Side-chain edits in a minibinder against a ureidoglycine aminohydrolase cupin domain

The surface covered by the binder consists of a long loop and the neighbouring strands of a Pseudomonadota (S)-ureidoglycine aminohydrolase cupin domain-containing protein. The binder is a helical protein of 71 residues. All structures and binding effects described here are computed rather than measured, and may be mistaken.

Target sequence: MKTRIWSGASSAPPLPIAETNASKNEDQTMTITAFGKYTAPKSTPITADLDGWKPVAGTPSMKTWIENKTADGKFLTGFWEAMPGTYHVTYKADELIHLFEGKVTLTEDGTGKTAQFSAGDSFQIDAGFVGTWKTEERIRKIFAIRIA

Starting binder: GLEDMTPDERAKFDDFYPTFSPSLDFIAFMGLGKKAEADHLALAREDALARGLTDSMFDLQVQIYREAAAQ

In silico complex, binder last:
């Protein structure tokens, strides 16, 4: 009987031992950005509804914290909060989502297909989704968006 | 300008600028409008003051942002 042992490929990320010039931080971005806790985001939130989001039922509202943006501006990561209510949404970018809190029902236009997610769930919405986002319980999430 | 700050003031200044400036870029890129920009700047000022920046320091951050965006 033969047993094959797989050694996985690994990257050897740079391991900063210590930053001898601690607090020097002008354009010396580390390759690591800490967001902190989703309950106390570091950035100032955007309080306007995002482009492509139109209220259609109840009184939904949102806050968006952009915690990091890559130098090319095409990869945005951060936190988001939504209060109960329904938006019609048009997705122009891919979005990876993990819910810390809350409940959402997504319904696709045309097909009427639904998906439901709650605290602890992760999912991705691809560009081209058109439908409704019904926040059933206040959502707090982390997101990553890639803009083409 | 920047040279007039104490080291402690400069540290607060540098720490705060990246907490609101990417959102201004996003607001502009997405065309969310002048009201969204004004509302964001008002909230960012409140946050700056809460973190120990002065109004003058925040005014300078906005000036720096706008000069960079005009290029």
């Amino acid at each position: 009987m033969k047993t094959r042992i797989w050694s996985g490929a690994s990257s050897a990320p740079p391991l900063p031992i210590a930053e001898t010039n601690a607090s020097k931080n002008e354009d010396q971005t580390m390759t690591i950005t800490a967001f902190g806790k989703y309950t106390a985001p570091k950035s100032t939130p955007i309080t306007a509804d995002l482009d492509g989001w139109k209220p259609v039922a109840g009184t939904p509202s949102m806050k968006t914290w952009i915690e990091n943006k890559t130098a090319d501006g095409k990869f945005l990561t951060g936190f988001w909060e939504a209060m109960p209510g329904t938006y019609h949404v048009t997705y122009k970018a891919d979005e990876l989502i993990h819910l810390f809190e809350g409940k959402v029902t997504l319904t696709e236009d045309g097909t009427g297909k639904t998906a439901q997610f709650s605290a602890g769930d992760s999912f991705q919405i691809d560009a081209g989704f058109v439908g409704t986002w019904k926040t059933e319980e206040r959502i707090r999430k982390i997101f990553a968006i890639r803009i083409a | 300008g920047l040279e007039d700050m104490t080291p402690d003031e400069r540290a607060k200044f540098d720490d705060f600028y990246p907490t609101f400036s990417p959102s201004l870029d996003f607001i502009a890129f997405m065309g969310l409008g002048k009201k969204a920009e004004a509302d964001h700047l008002a909230l960012a000022r409140e946050d700056a003051l809460a973190r120990g920046l002065t109004d003058s320091m925040f005014d300078l951050q906005v000036q720096i942002y706008r000069e960079a965006a005009a290029q």

The target's loop runs from Lys42 to Asp51, with Leu76, Lys69 and Ile147 also facing the binder. The binder's first helix lies across this surface, and its second meets the start of the loop. Each trial edits the current lead, initially the starting binder, and is compared with it.

(1) D15E+L43F alters the binder's Asp15, which has no steady target contact, and Leu43, which packs on the target's Thr44 and Pro45. Predicted affinity falls sharply. No reliable bound pose emerges. The larger ring may crowd the loop, although the two edits cannot be separated.

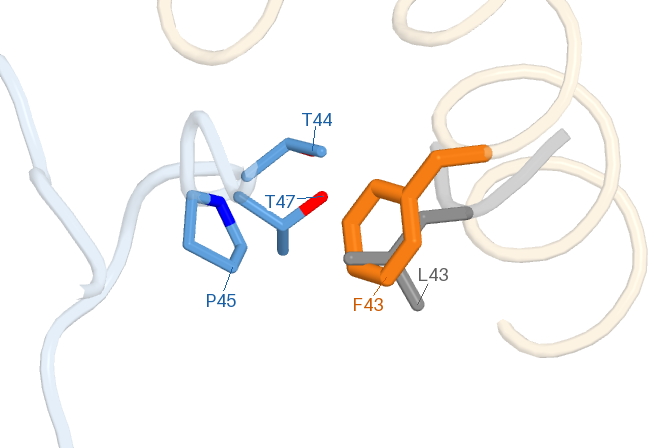
L43F beside target Thr44, Pro45 and Thr47, with the old side chain gray, the new one orange and target residues blue. These views use one predicted model apiece and draw its polar contacts as dashes; the discussion ignores those that don't recur across predictions.

(2) A11R+H40F replaces Ala11, which has no lasting contact, and His40, which packs on target Thr44 and hydrogen-bonds to the backbone of Pro45. The computed result is much tighter binding, and this variant becomes the current lead. The pose shifts, and Phe40 lies against target Thr44, Pro45 and Ile46, while Arg11 makes no steady contact. Nonpolar packing plausibly outweighs the lost hydrogen bond, though Arg11 may contribute indirectly.

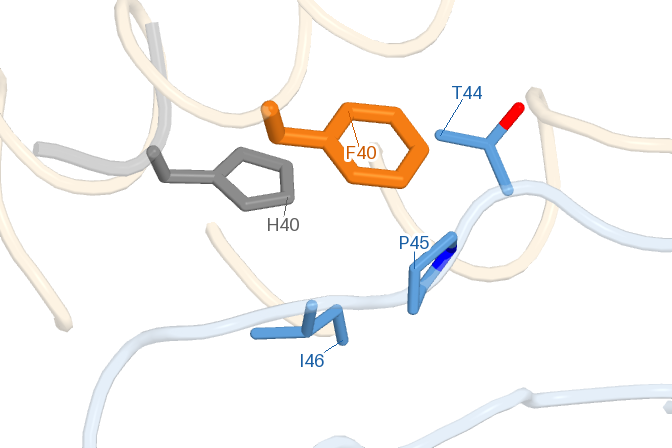
H40F with target Thr44, Pro45 and Ile46.

(3) P22A changes a first-helix proline that only grazes target Ile66 and Lys69. In a word, the prediction is better, and the edit is carried forward. Ala22 packs on Lys69. In the adjusted pose, the binder's Thr19 loses its backbone hydrogen bond to target Thr44 but rests on Ser43 and Glu67. Removing proline may let the helix settle more comfortably against the strand.

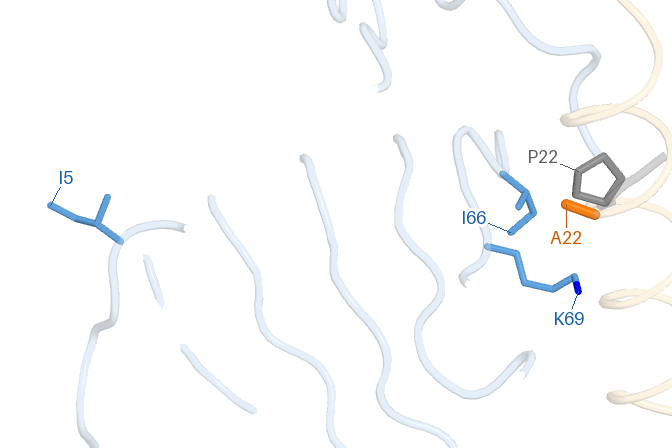
P22A with target Ile5, Ile66 and Lys69.

(4) T19L+R51L edits Thr19, on target Ser43 and Glu67, and Arg51, which hydrogen-bonds to the backbone of target Lys42. Modelled association is disfavored relative to the current lead. Leu19 keeps the same neighbours, but Leu51 loses touch with the target. Leucine's side chain cannot donate a hydrogen bond, which is a likely source of the loss.

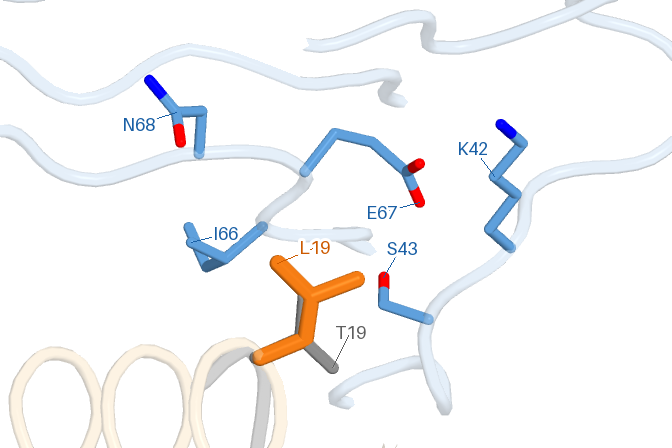
T19L with target Ser43, Ile66 and Glu67, the old binder laid onto the new pose.

(5) F26I+F40I replaces Phe26, which contacts target Ile46, Leu50, Ile66 and Leu76, and Phe40, which covers target Thr44 to Ile46. The variant's predicted affinity drops steeply, and its placement on the target is uncertain. Isoleucine is hydrophobic but shorter and branched near the backbone, so it may fail to fill one or both sites.

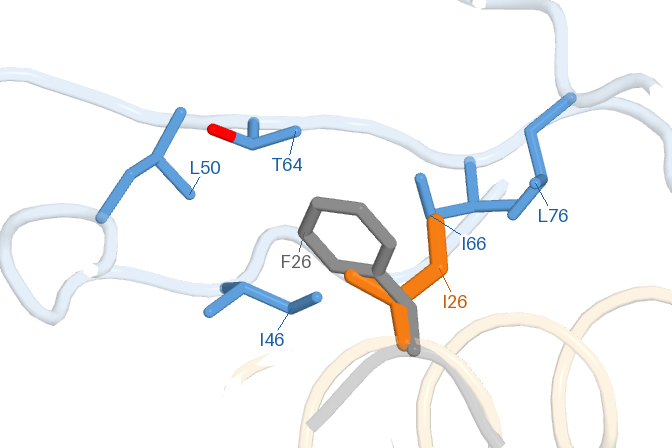
F26I with target Ile46, Leu50, Ile66 and Leu76, the variant laid onto the earlier design's pose.

(6) L32F+F40K changes Leu32, a binder loop residue resting on target Leu50 and Asp51, and Phe40, on target Thr44 to Ile46. Far weaker binding is computed, with no dependable pose. Lysine would bring charge to a largely nonpolar patch, and Phe32 may be too bulky; either could be responsible.

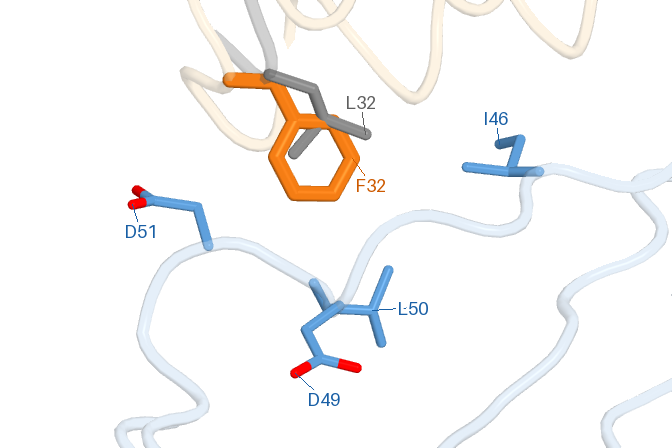
L32F with target Ile46, Asp49, Leu50 and Asp51.

(7) S23F+I27D alters two binder residues that both pack on target Ile46. The predicted verdict is much worse. The complex cannot be modelled with confidence. A large ring in place of serine could clash, while aspartate would be costly to bury against isoleucine.

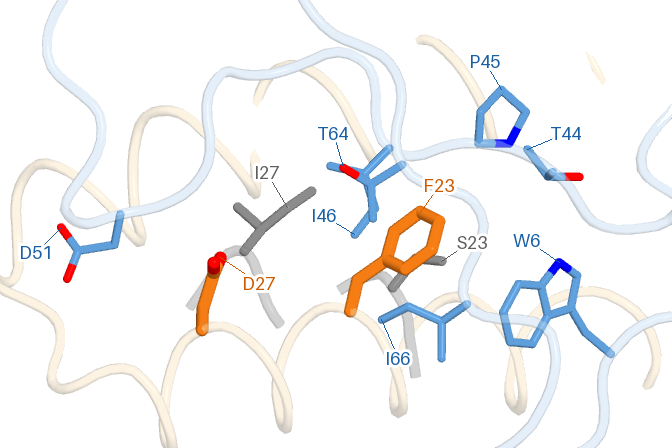
S23F+I27D with target residues including Pro45, Ile46 and Ile66.

(8) A44Q+R51A edits the binder's Ala44, against the target's Thr44, and Arg51, bonded to the backbone of target Lys42. Predicted association is strongly disfavored. Gln44 packs on and hydrogen-bonds to Thr44, but Ala51 has no steady contact and the pose moves. The new bond apparently cannot offset the lost one, and glutamine's bulk may itself displace the helix.

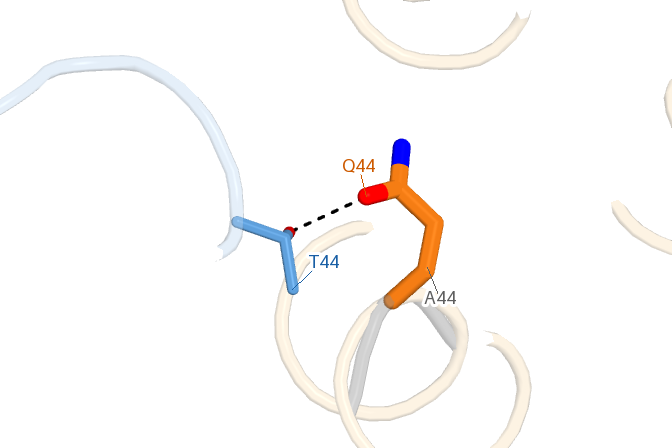
A44Q with target Thr44, the old binder laid onto the new pose.

(9) M30R+F40V replaces Met30, on target Asp51, and Phe40, on target Thr44 to Ile46. Modelled affinity decreases greatly. Arg30 forms a salt bridge with Asp51, but Val40 reaches only Ile46. The reduced coverage of the loop probably costs more than an ion pair can return, though Arg30 is not tested alone.

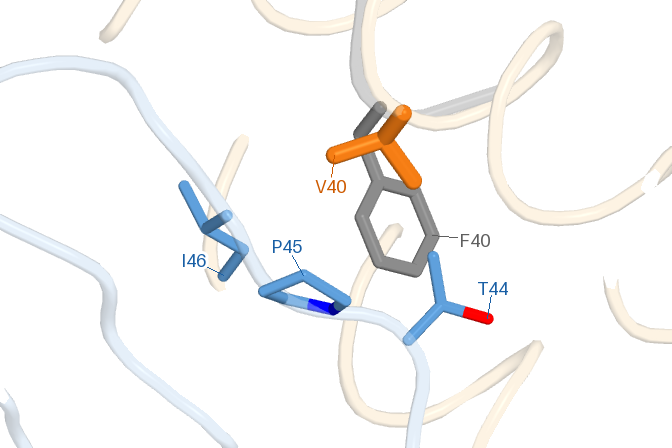
F40V with target Thr44, Pro45 and Ile46.

(10) M30Q+M57Q changes Met30, on target Asp51, and Met57, a third-helix residue without steady target contact. Tighter binding is computed, and both edits enter the current lead. Gln30 packs on target Leu50 and Asp51 and hydrogen-bonds to the Asp51 backbone, while the binder's Phe26 now also reaches target Ile145. An amide that pairs with the loop backbone is a plausible explanation, although Gln57, still off the interface, could play a part.

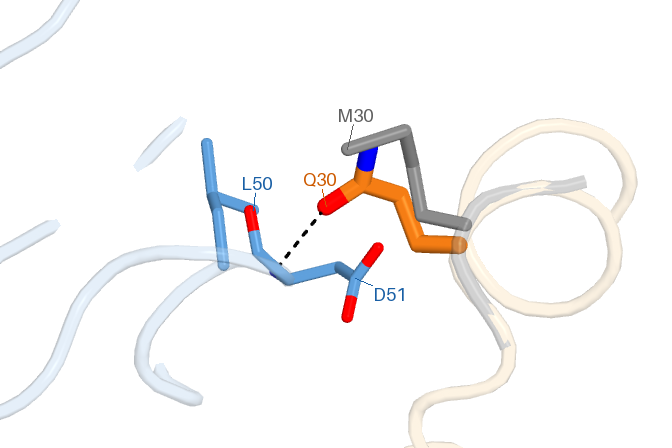
M30Q with target Leu50 and Asp51.

(11) A22E+Q30M edits Ala22, on target Lys69, and Gln30, which packs on target Leu50 and Asp51 and bonds to the latter's backbone. In short, the prediction is worse. Glu22 packs on target Asn68 and Lys69 without forming a salt bridge. Met30 retains only the Asp51 packing, and binder Phe26 leaves target Ile145. This is consistent with a useful hydrogen bond from Gln30, though glutamate may also fit poorly.

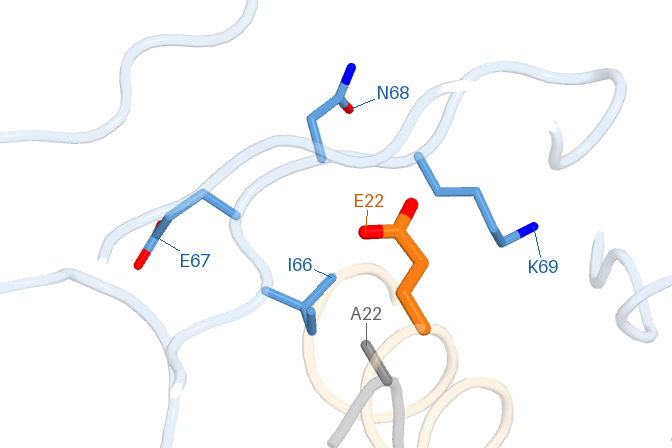
A22E with target Ile66, Glu67, Asn68 and Lys69.

(12) P18I+K34E alters two binder residues with no persistent target contact. Modelled association is on par with the current lead, which is retained. Neither new side chain engages the target. The pose shifts, separating binder Ser23 from target Ile46 and binder Phe26 from target Ile145, which suggests that these particular contacts are dispensable.

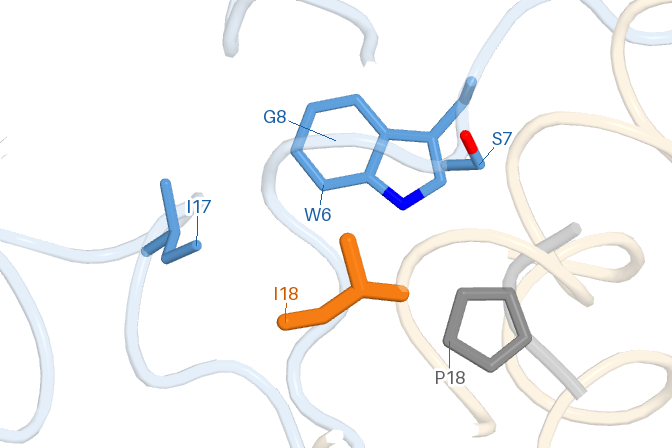
P18I with target Trp6, Ser7, Gly8 and Ile17.

(13) F29H+F40Y replaces Phe29, on target Ile147, and Phe40, on target Thr44 to Ile46. Predicted affinity is roughly maintained, and neither edit is kept. Both new rings have the same partners as before, suggesting that these sites tolerate some polarity on an aromatic side chain.

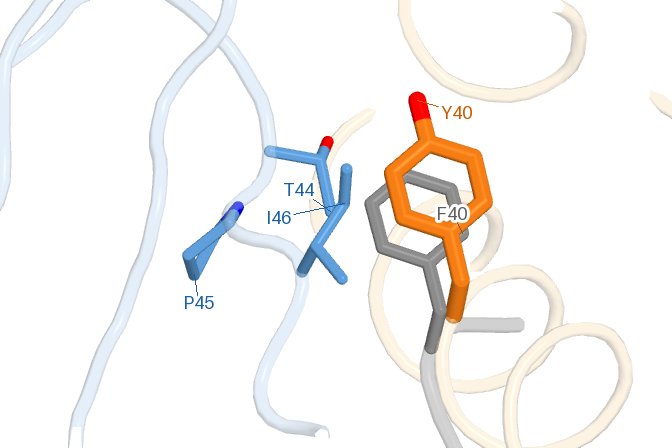
F40Y with target Thr44, Pro45 and Ile46.

(14) T19S+F29Y changes Thr19, on target Ser43 and Glu67, and Phe29, on target Ile147. Computed binding is essentially unaltered, so the current lead stands. Tyr29 stays on Ile147, while Ser19 merely brushes target Ser43 and Ile66. Packing at binder position 19 seems to contribute little.

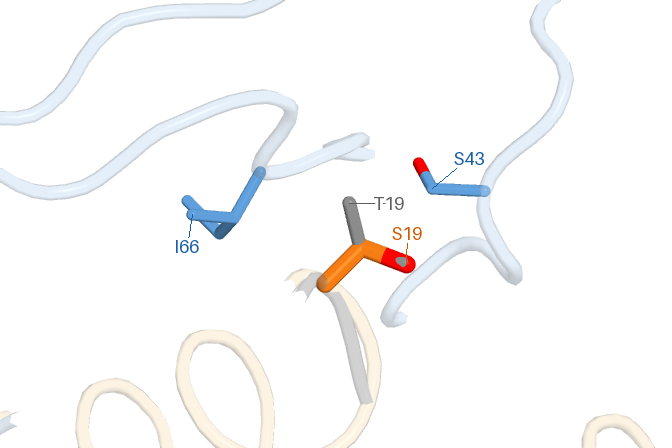
T19S with target Ser43 and Ile66, the old binder laid onto the new pose.

(15) T19Y+F29Y edits the same binder pair, which rests on target Ser43, Glu67 and Ile147. The predicted effect is neutral, and the edits are set aside. Tyr29 keeps its contact, Tyr19 adds target Lys42 to its neighbours, and binder Ser23 leaves target Ile46. Since Tyr29 is shared with the preceding trial, small and large residues appear about equally acceptable at position 19.

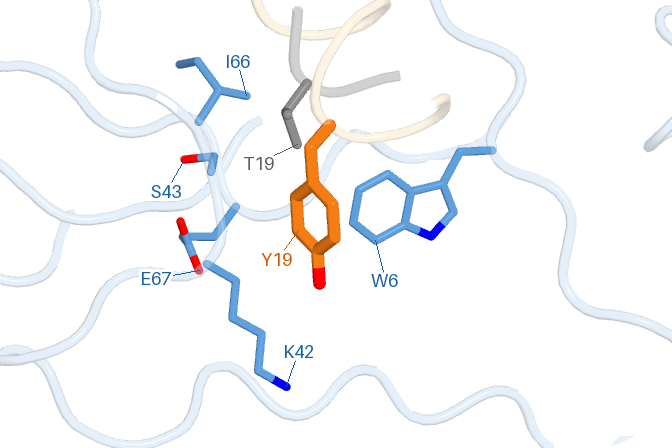
T19Y with target Lys42, Ser43, Ile66 and Glu67.

(16) P18Q+R51K alters Pro18, which has no steady contact, and Arg51, bonded to the backbone of target Lys42. Predicted association is about level with the current lead, which is unchanged. Gln18 remains unengaged, and the binder's Lys51 preserves the hydrogen bond, presumably because it is also a long donor. Binder Phe29 gains target Arg4, while binder Phe26 loses target Ile145.

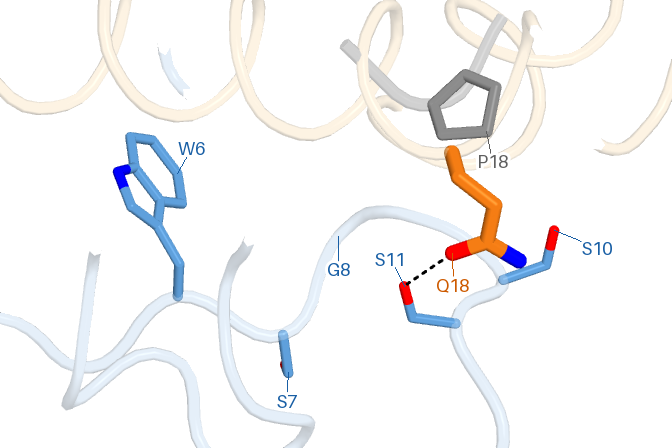
P18Q with target Trp6, Ser7, Gly8, Ser10 and Ser11.

(17) D47N+R51M replaces Asp47, hydrogen-bonded to target Thr44, and Arg51, bonded to the backbone of target Lys42. Modelled affinity holds about steady, and the variant is not adopted. Met51 makes no stable contact, but Asn47 bonds to both Thr44 and the Lys42 backbone. Asparagine appears to take over arginine's role, which could explain why losing the contact at position 51 is tolerated here but not in trials 4 and 8.

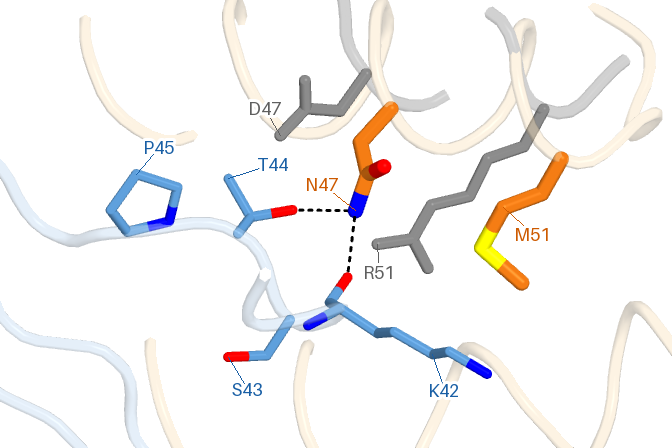
D47N+R51M with target Lys42, Ser43, Thr44 and Pro45.

The best design is that of trial 10, carrying A11R+P22A+M30Q+H40F+M57Q. It has a confidently modelled interface and is predicted to bind far better than the starting binder.

Final binder: GLEDMTPDERRKFDDFYPTFSASLDFIAFQGLGKKAEADFLALAREDALARGLTDSQFDLQVQIYREAAAQ

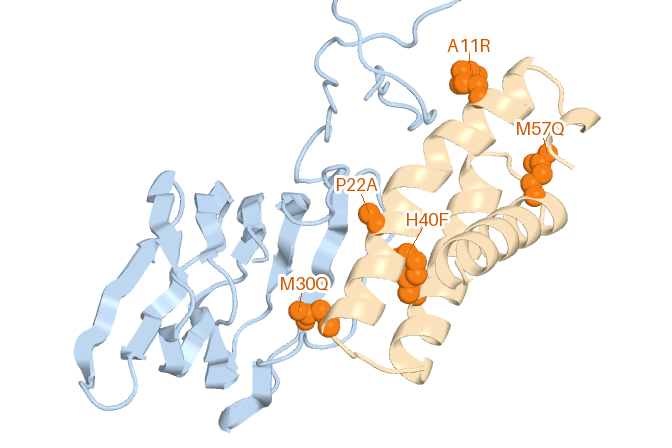
The final complex, with the target pale blue, the binder pale orange and side chains that differ from the start as orange spheres.

For this target, the predictions favor a hydrophobic centre bordered by hydrogen bonds to the loop. The centre calls for phenylalanine or tyrosine at binder position 40, over target Thr44 to Ile46, and for retaining binder Phe26 among target Ile46, Leu50, Ile66, Leu76 and Ile145. At the borders, they favor binder Gln30 for the target's Asp51 backbone and a donor for its Lys42 backbone, supplied by binder Arg51, Lys51 or Asn47. Alanine is preferred to proline at binder position 22. Binder position 19 accepts varied sizes, and position 29 accepts several aromatic rings. Asp25 of the binder forms a salt bridge with target Lys69 but is untested.

The predictions argue against smaller aliphatic or charged residues at the central aromatic positions, charge in place of binder Ile27, added bulk at binder positions 23, 32, 43 and 44, and leaving the target's Lys42 backbone without a partner. These cautions all come from paired edits, so the share of each remains an inference.